Side-chain swaps in a minibinder against a tRNA-specific adenosine deaminase

The binder covered a patch formed by two stretches of the target: the beginning of the chain, where it enters a helix, and a later segment running from a strand through a loop into another helix. The target is a tRNA-specific adenosine deaminase from unclassified Bdellovibrionales, possibly one domain of it, and the binder is a 68-residue minibinder. All structures and binding outcomes described here were computed, not measured in an experiment.

Target sequence: MNSDFYYMQLALKEAQTAYSINEVPVGVVVVDSKNLIICKSHNVRERNFSIFGHAELDAIDFISKNNKSWRLCDYTFYVTLEPCIMCMAALISARIKRLVFGAYDSKGGAISLGYNFSKDHRLNHSFPIVGGLIEDDCGALLRDFFKSKRK

Starting binder: MEPENVRLFNELIKRFREKDAEYISRIYDVLMEMKDAEEARRLLEEMIREGVSAEEALRRLEEAKRRE

Structure prediction before any mutation:
Amino acid sequence: MNSDFYYMQLALKEAQTAYSINEVPVGVVVVDSKNLIICKSHNVRERNFSIFGHAELDAIDFISKNNKSWRLCDYTFYVTLEPCIMCMAALISARIKRLVFGAYDSKGGAISLGYNFSKDHRLNHSFPIVGGLIEDDCGALLRDFFKSKRK
Amino acid sequence: MEPENVRLFNELIKRFREKDAEYISRIYDVLMEMKDAEEARRLLEEMIREGVSAEEALRRLEEAKRRE
Repeated sequence: MNSDFYYMQLALKEAQTAYSINEVPVGVVVVDSKNLIICKSHNVRERNFSIFGHAELDAIDFISKNNKSWRLCDYTFYVTLEPCIMCMAALISARIKRLVFGAYDSKGGAISLGYNFSKDHRLNHSFPIVGGLIEDDCGALLRDFFKSKRK
Repeated sequence: MEPENVRLFNELIKRFREKDAEYISRIYDVLMEMKDAEEARRLLEEMIREGVSAEEALRRLEEAKRRE
């Protein structure tokens, strides 16, 4: 079972872990060219007191250090929430192979805001993107998390 | 895959069960490989309306892909 659907389900499990530790439920799974999972990550911004505590950035940093290389051109990223501008720029800079994401983010997502750097021909790297895969499941987890924060 | 076809795929599989996971993955793979996005859209809409099983959805999509 090596489809985008399978890996997005695993990313959703990582998001549920973030939920369970009172973090915004965003999860990431990264897969190499041989379909091996090389990284699972989830949001830790509040726990680490850092604006850089995004699951995507943690995954990029972990893989880069393990590979001793900043180029991630063989890796597909599965993310439960549309990457923000910061994370999209990092994915482009890391030269990733492909991005699949779940829920669109109308308020913070790079593509939703009109900043799809992966298709800007002035940049010397682009990658295919599939958006919206299992978006209702991914979105419901986020909505439930923020609802639970209201009193 | 076109964003609308991703949304239709999500809708199609809402009625499928955990035991159908293998079929769901194969359905997704066929959709990603289909060259005719409009045909994929029509098939997805039809199968949603009819309430087809995961096995039947896969069968129809594989047949459509073979005709490409």

The binder's first helix presented Val6, Phe9, Asn10, Ile13 and Lys14, and its second presented Ile24, Ser25, Tyr28 and Met32. Each trial made one swap in the running best, initially the starting binder, and was compared with it.

In the first trial, S25E improved predicted binding. Ser25, in the binder's second helix, had only hydrogen-bonded to the target's Ser3. Glutamate kept that bond, added bonds to the backbone of the target's Ser3 and Tyr6, and packed against both and Phe5, while the binder's Tyr28 also gained contact with that serine. A carboxylate probably suits this spot because the start of a helix exposes backbone NH groups and favors negative charge. This design became the running best.

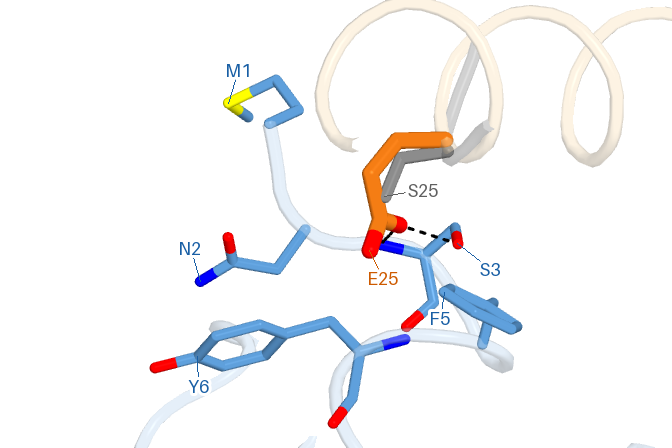
S25E beside the target's Ser3, Phe5 and Tyr6, with the old side chain gray, the new one orange and target residues blue. In every panel, a dashed line is a polar contact in that particular model; the description keeps to bonds found in a majority of the models.

With N10F, predicted affinity decreased sharply. Asn10, in the binder's first helix, had hydrogen-bonded to the backbone of the target's Gly132 and Ile134. Phenylalanine is bulkier and cannot make those bonds, which may be why no reliable bound structure emerged.

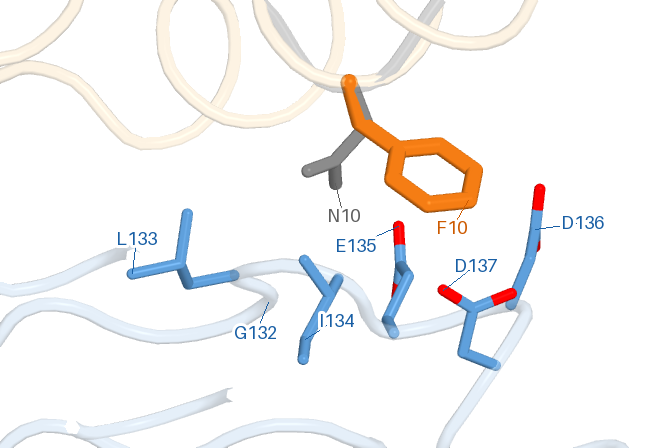
N10F overlaid on the earlier pose, near target residues Gly132 to Asp137.

E25F was computed to be strongly unfavorable. The ring still lay against the target's Phe5 and Tyr6, but all of the glutamate's hydrogen bonds disappeared, as did the contact between the binder's Tyr28 and the target's Ser3. Nonpolar contact apparently could not replace the polar interactions.

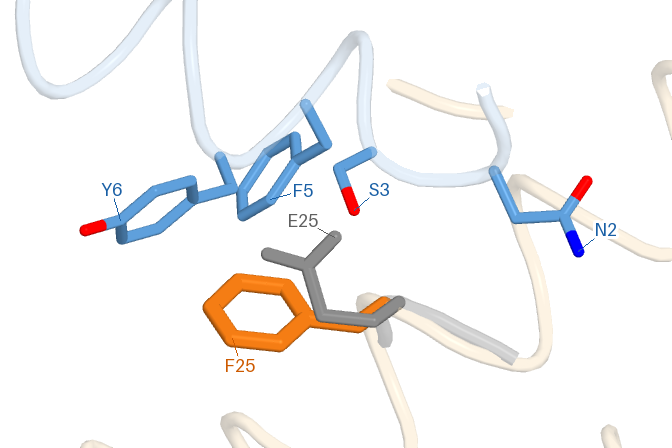
E25F with the target's Ser3, Phe5 and Tyr6.

Predicted binding was greatly reduced by K14V. Lys14, in the binder's first helix, had formed a salt bridge with the target's Asp136. Valine is short, uncharged and less suited to a helix, and the complex could no longer be modelled with confidence.

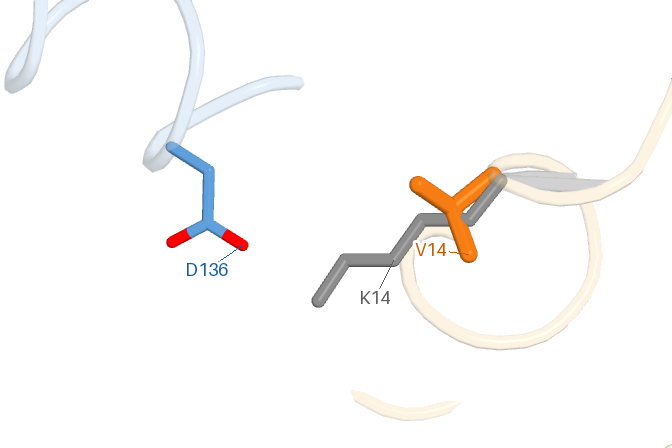
K14V superimposed on the earlier pose, beside the target's Asp136.

E25D left predicted binding essentially unchanged. The shorter aspartate still bonded to and touched the target's Ser3, but gave up the backbone bonds and the packing on Phe5 and Tyr6. This suggests that negative charge near the helix start mattered more than those particular contacts. Glutamate stayed in the running best.

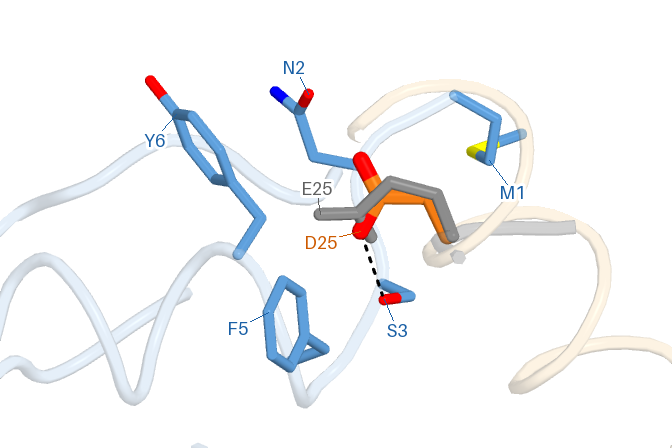
E25D near the target's Ser3, Phe5 and Tyr6.

Predicted affinity increased with D29M. Asp29, in the binder's second helix, had only grazed the target's Ser3, whereas methionine packed against both that residue and the target's Met1. A flexible nonpolar side chain plausibly covered this end of the target chain better than a short acid. The swap joined Glu25 in the running best.

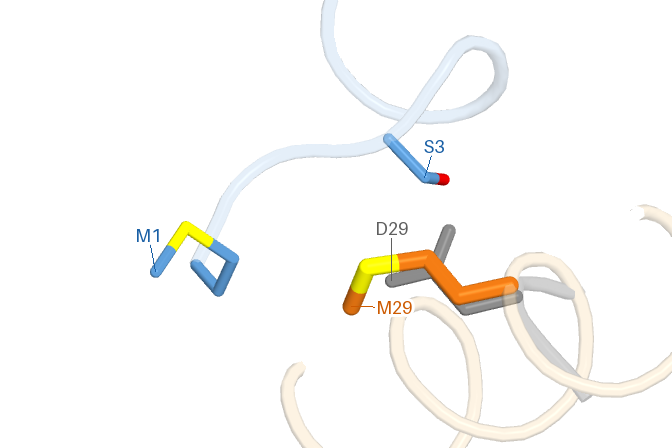
D29M alongside the target's Met1 and Ser3.

K14R made no appreciable difference to predicted binding. Arginine formed a salt bridge with the target's Asp136 just as lysine had, so either long, positive side chain seemed to serve. Lysine was retained.

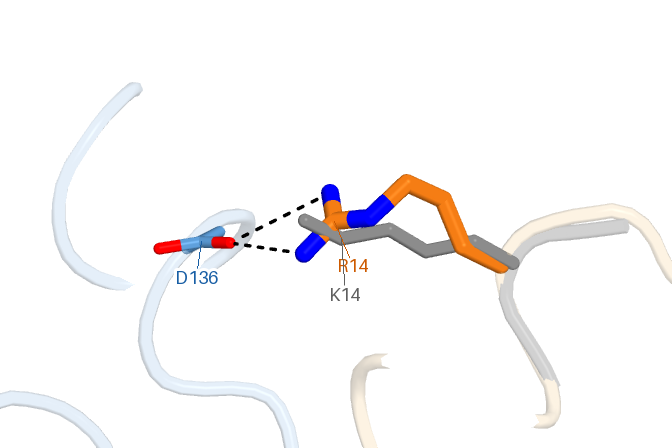
K14R and the target's Asp136.

For M32E, the computed effect was highly unfavorable. Met32, in the binder's second helix, had rested on the target's Val130, but glutamate found no lasting partner. The binder shifted, and its Glu25 lost contact with the target's Phe5. A charge was probably a poor match for the nonpolar valine.

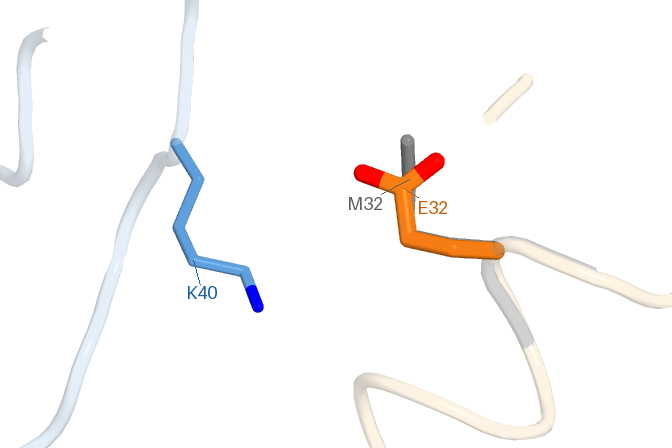
M32E near the target's Lys40, with the old binder laid onto the new pose.

I24P lowered predicted affinity substantially. Proline still touched the target's Phe5, as isoleucine had, but contacts around it rearranged. The binder's Glu25 traded packing on the target's Phe5 and Tyr6 for Asn2 and Ser3, the binder's Tyr28 gained the target's Phe5, and the binder's Met32 left the target's Val130. Proline lacks a backbone NH and may have distorted the second helix.

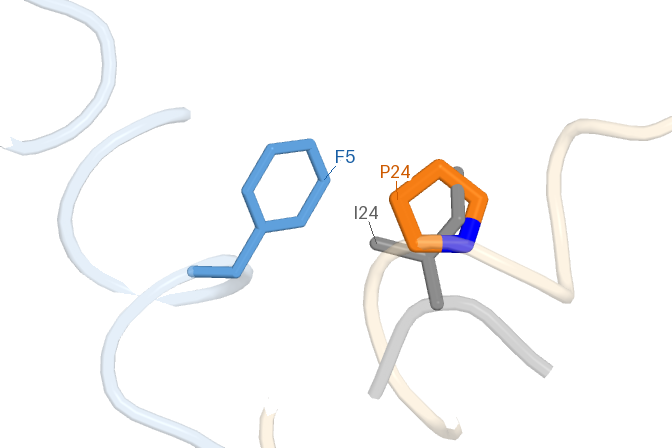
I24P next to the target's Phe5.

Predicted binding was about the same after P3I. Pro3, early in the binder's first helix, had scarcely reached the target's Tyr104. Isoleucine packed against it, and the binder's Arg7 gained packing and a salt bridge with the target's Glu135. The contacts do not explain why these additions brought no clear benefit, and the swap was not kept.

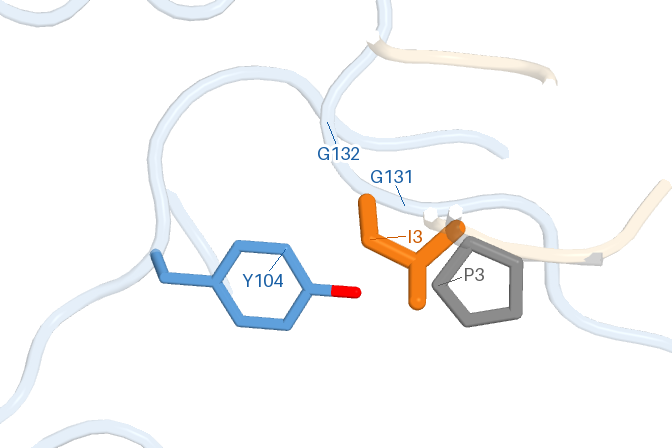
P3I with the target's Tyr104, Gly131 and Gly132.

N10L caused a large decrease in predicted affinity, and no dependable pose was found. Leucine is close to asparagine in size but cannot bond to the backbone of the target's Gly132 and Ile134. Taken with N10F, this pointed to the loss of the amide rather than bulk alone.

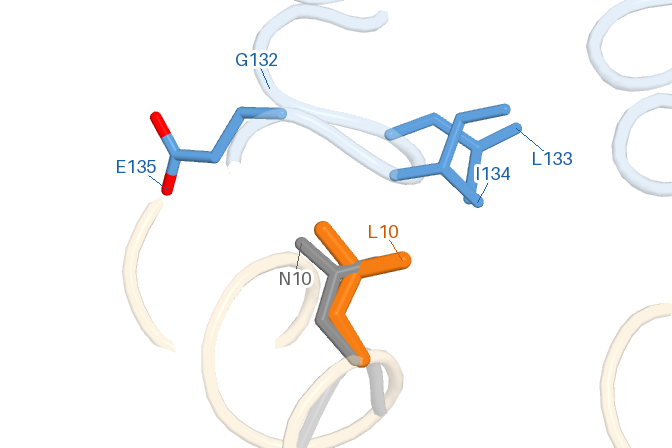
N10L laid onto the earlier pose, near target residues Gly132 to Glu135.

F9K was computed to be very unfavorable. Phe9, in the binder's first helix, had packed against the target's Phe5 and Leu133, linking the two stretches of the patch. With lysine the binder had no well-defined placement, probably because a charge had replaced a ring in nonpolar surroundings.

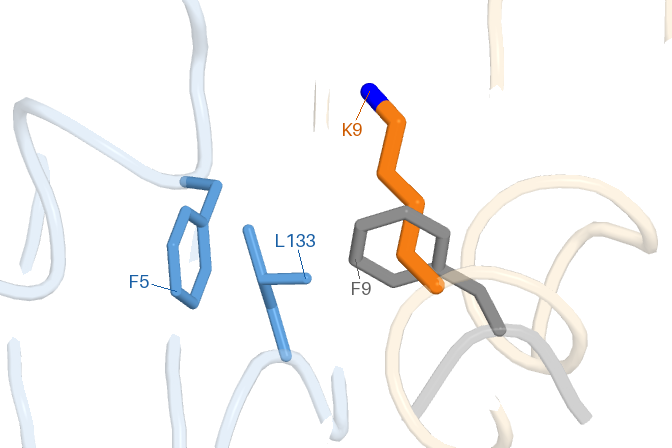
F9K with the target's Phe5 and Leu133.

E25S, which restored the starting residue, reduced predicted binding markedly. Serine held only the hydrogen bond to the target's Ser3, losing the backbone bonds and the packing on Phe5 and Tyr6. The binder's Met32 also came off the target's Val130. Even with Met29 in the binder, a neutral hydroxyl seemed unable to stand in for the carboxylate.

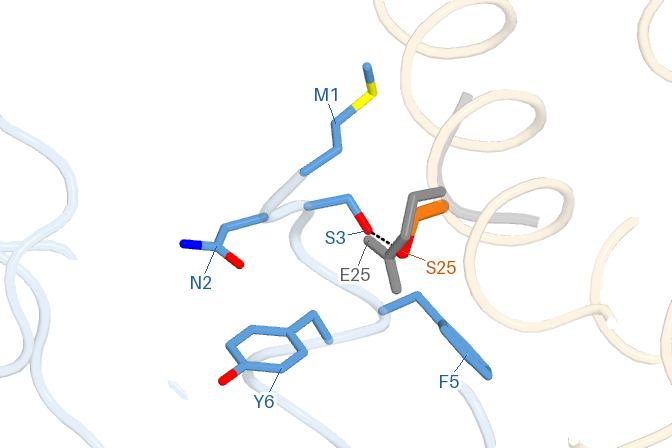
E25S beside the target's Ser3, Phe5 and Tyr6.

Predicted affinity fell steeply with E25L, and the bound arrangement became uncertain. Leucine offered neither charge nor a way to bond with the target's Ser3 and Tyr6. Of the residues tried here, only aspartate had matched glutamate, supporting a preference for an acid.

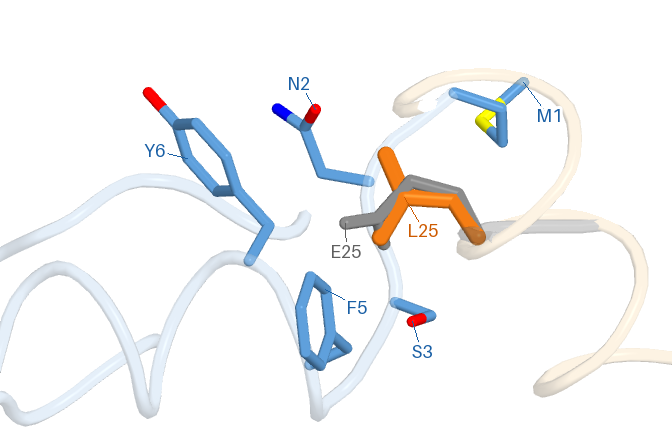
E25L overlaid on the earlier pose, near the target's Ser3, Phe5 and Tyr6.

F9E greatly reduced predicted binding, leaving no trustworthy model of the complex. Glutamate removed the ring that had lain against the target's Phe5 and Leu133. Since lysine had fared similarly, the site appeared to need nonpolar bulk rather than a charge of either sign.

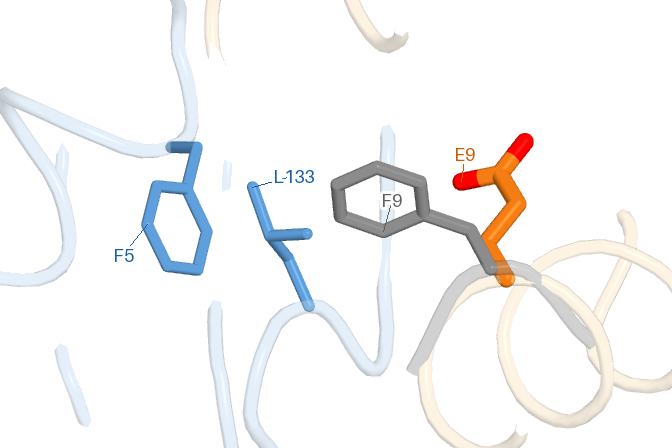
F9E placed on the earlier pose, with the target's Phe5 and Leu133.

With Y28S, predicted affinity decreased by a wide margin. Tyr28, in the binder's second helix, had packed against the target's Ser3, Asp4 and Leu133 and hydrogen-bonded to Asp4. Serine was probably too short to do either job, and the binder could not be placed reliably.

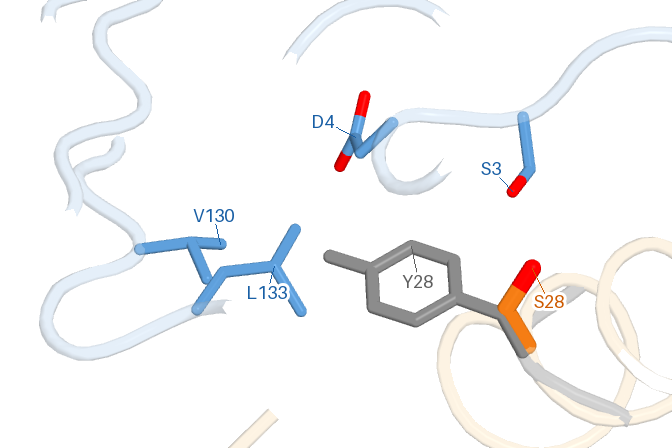
Y28S superimposed on the earlier pose, near the target's Ser3, Asp4, Val130 and Leu133.

R7V reduced predicted binding. Arg7, in the binder's first helix, had only brushed the target's Glu135, and valine made no persistent contact. So small a contact change does not fully explain the result, though weaker charge attraction or a less stable helix could have contributed.

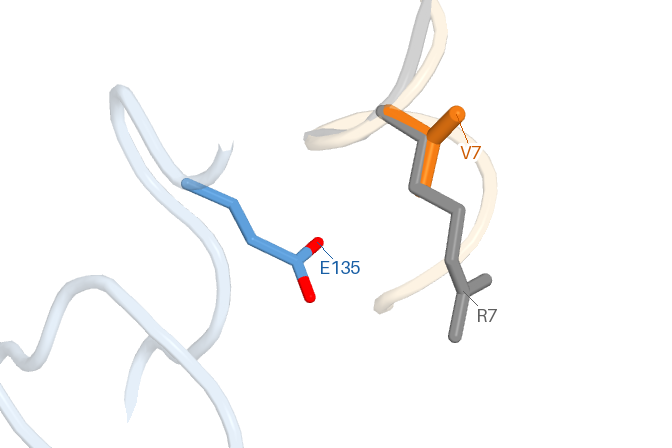
R7V and the target's Glu135.

The computed effect of Y28L was strongly unfavorable, with no convincing bound pose. Leucine kept some nonpolar bulk but lacked both the ring that had lain against the target's Ser3, Asp4 and Leu133 and the hydroxyl that could bond to Asp4. Neither swap at this position separated the two roles.

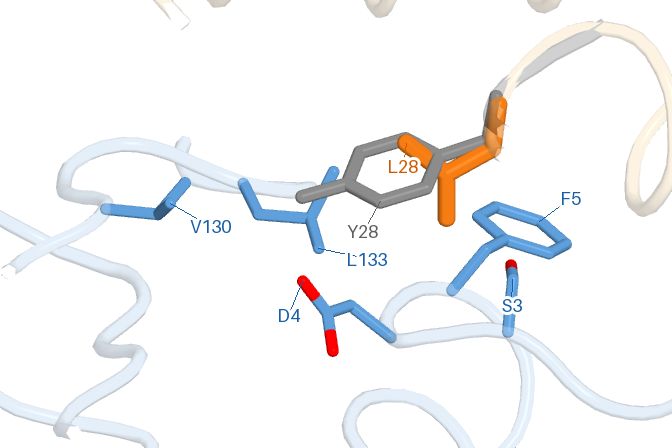
Y28L laid onto the earlier pose, near the target's Asp4, Phe5 and Leu133.

Predicted binding was much reduced by V6N. Val6, in the binder's first helix, had sat against the target's Gly132 and Leu133. Asparagine brought a polar amide to that close nonpolar contact, a likely reason why the complex was no longer confidently modelled.

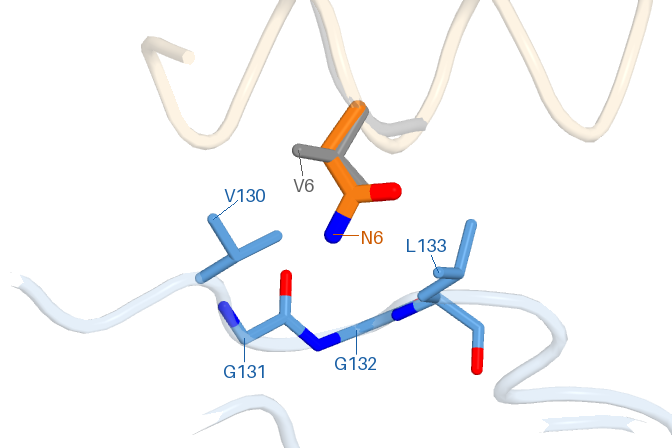
V6N overlaid on the earlier pose, beside target residues Val130 to Leu133.

The best design overall carried S25E and D29M. Its predicted binding was greatly improved over the starting binder, and its interface was modelled with confidence.

Final binder: MEPENVRLFNELIKRFREKDAEYIERIYMVLMEMKDAEEARRLLEEMIREGVSAEEALRRLEEAKRRE

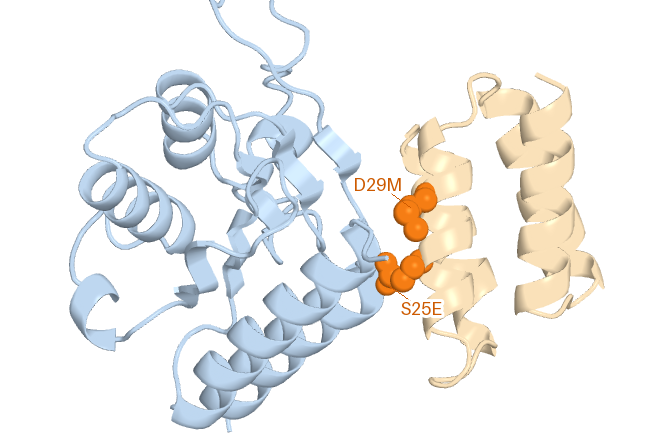
The whole final complex, with the target pale blue, the binder pale orange and the side chains changed from the start as orange spheres.

The predictions favor a binder that covers the target's Phe5, Val130, Gly132 and Leu133 with nonpolar side chains: valine at binder position 6, phenylalanine at 9, isoleucine at 24 and methionine at 32. The binder's Ile13 also touched the target's Phe5 but was never varied. Tyrosine at 28 is favored for packing on the target's Leu133 while bonding to Asp4, and methionine at 29 for covering the target's Met1 and Ser3.

Around that center, the predictions favor asparagine at binder position 10 for the backbone of the target's Gly132 and Ile134, lysine or arginine at 14 for the target's Asp136, and glutamate or aspartate at 25 for the helix start by the target's Ser3. Arginine at 7 is preferred to valine, while extra packing at 3 brought no clear predicted gain. The changes to avoid, by these computations, are polar or charged residues at 6, 9 and 32, nonpolar ones at 10 and 14, uncharged ones at 25, proline at 24, and smaller replacements for the tyrosine at 28.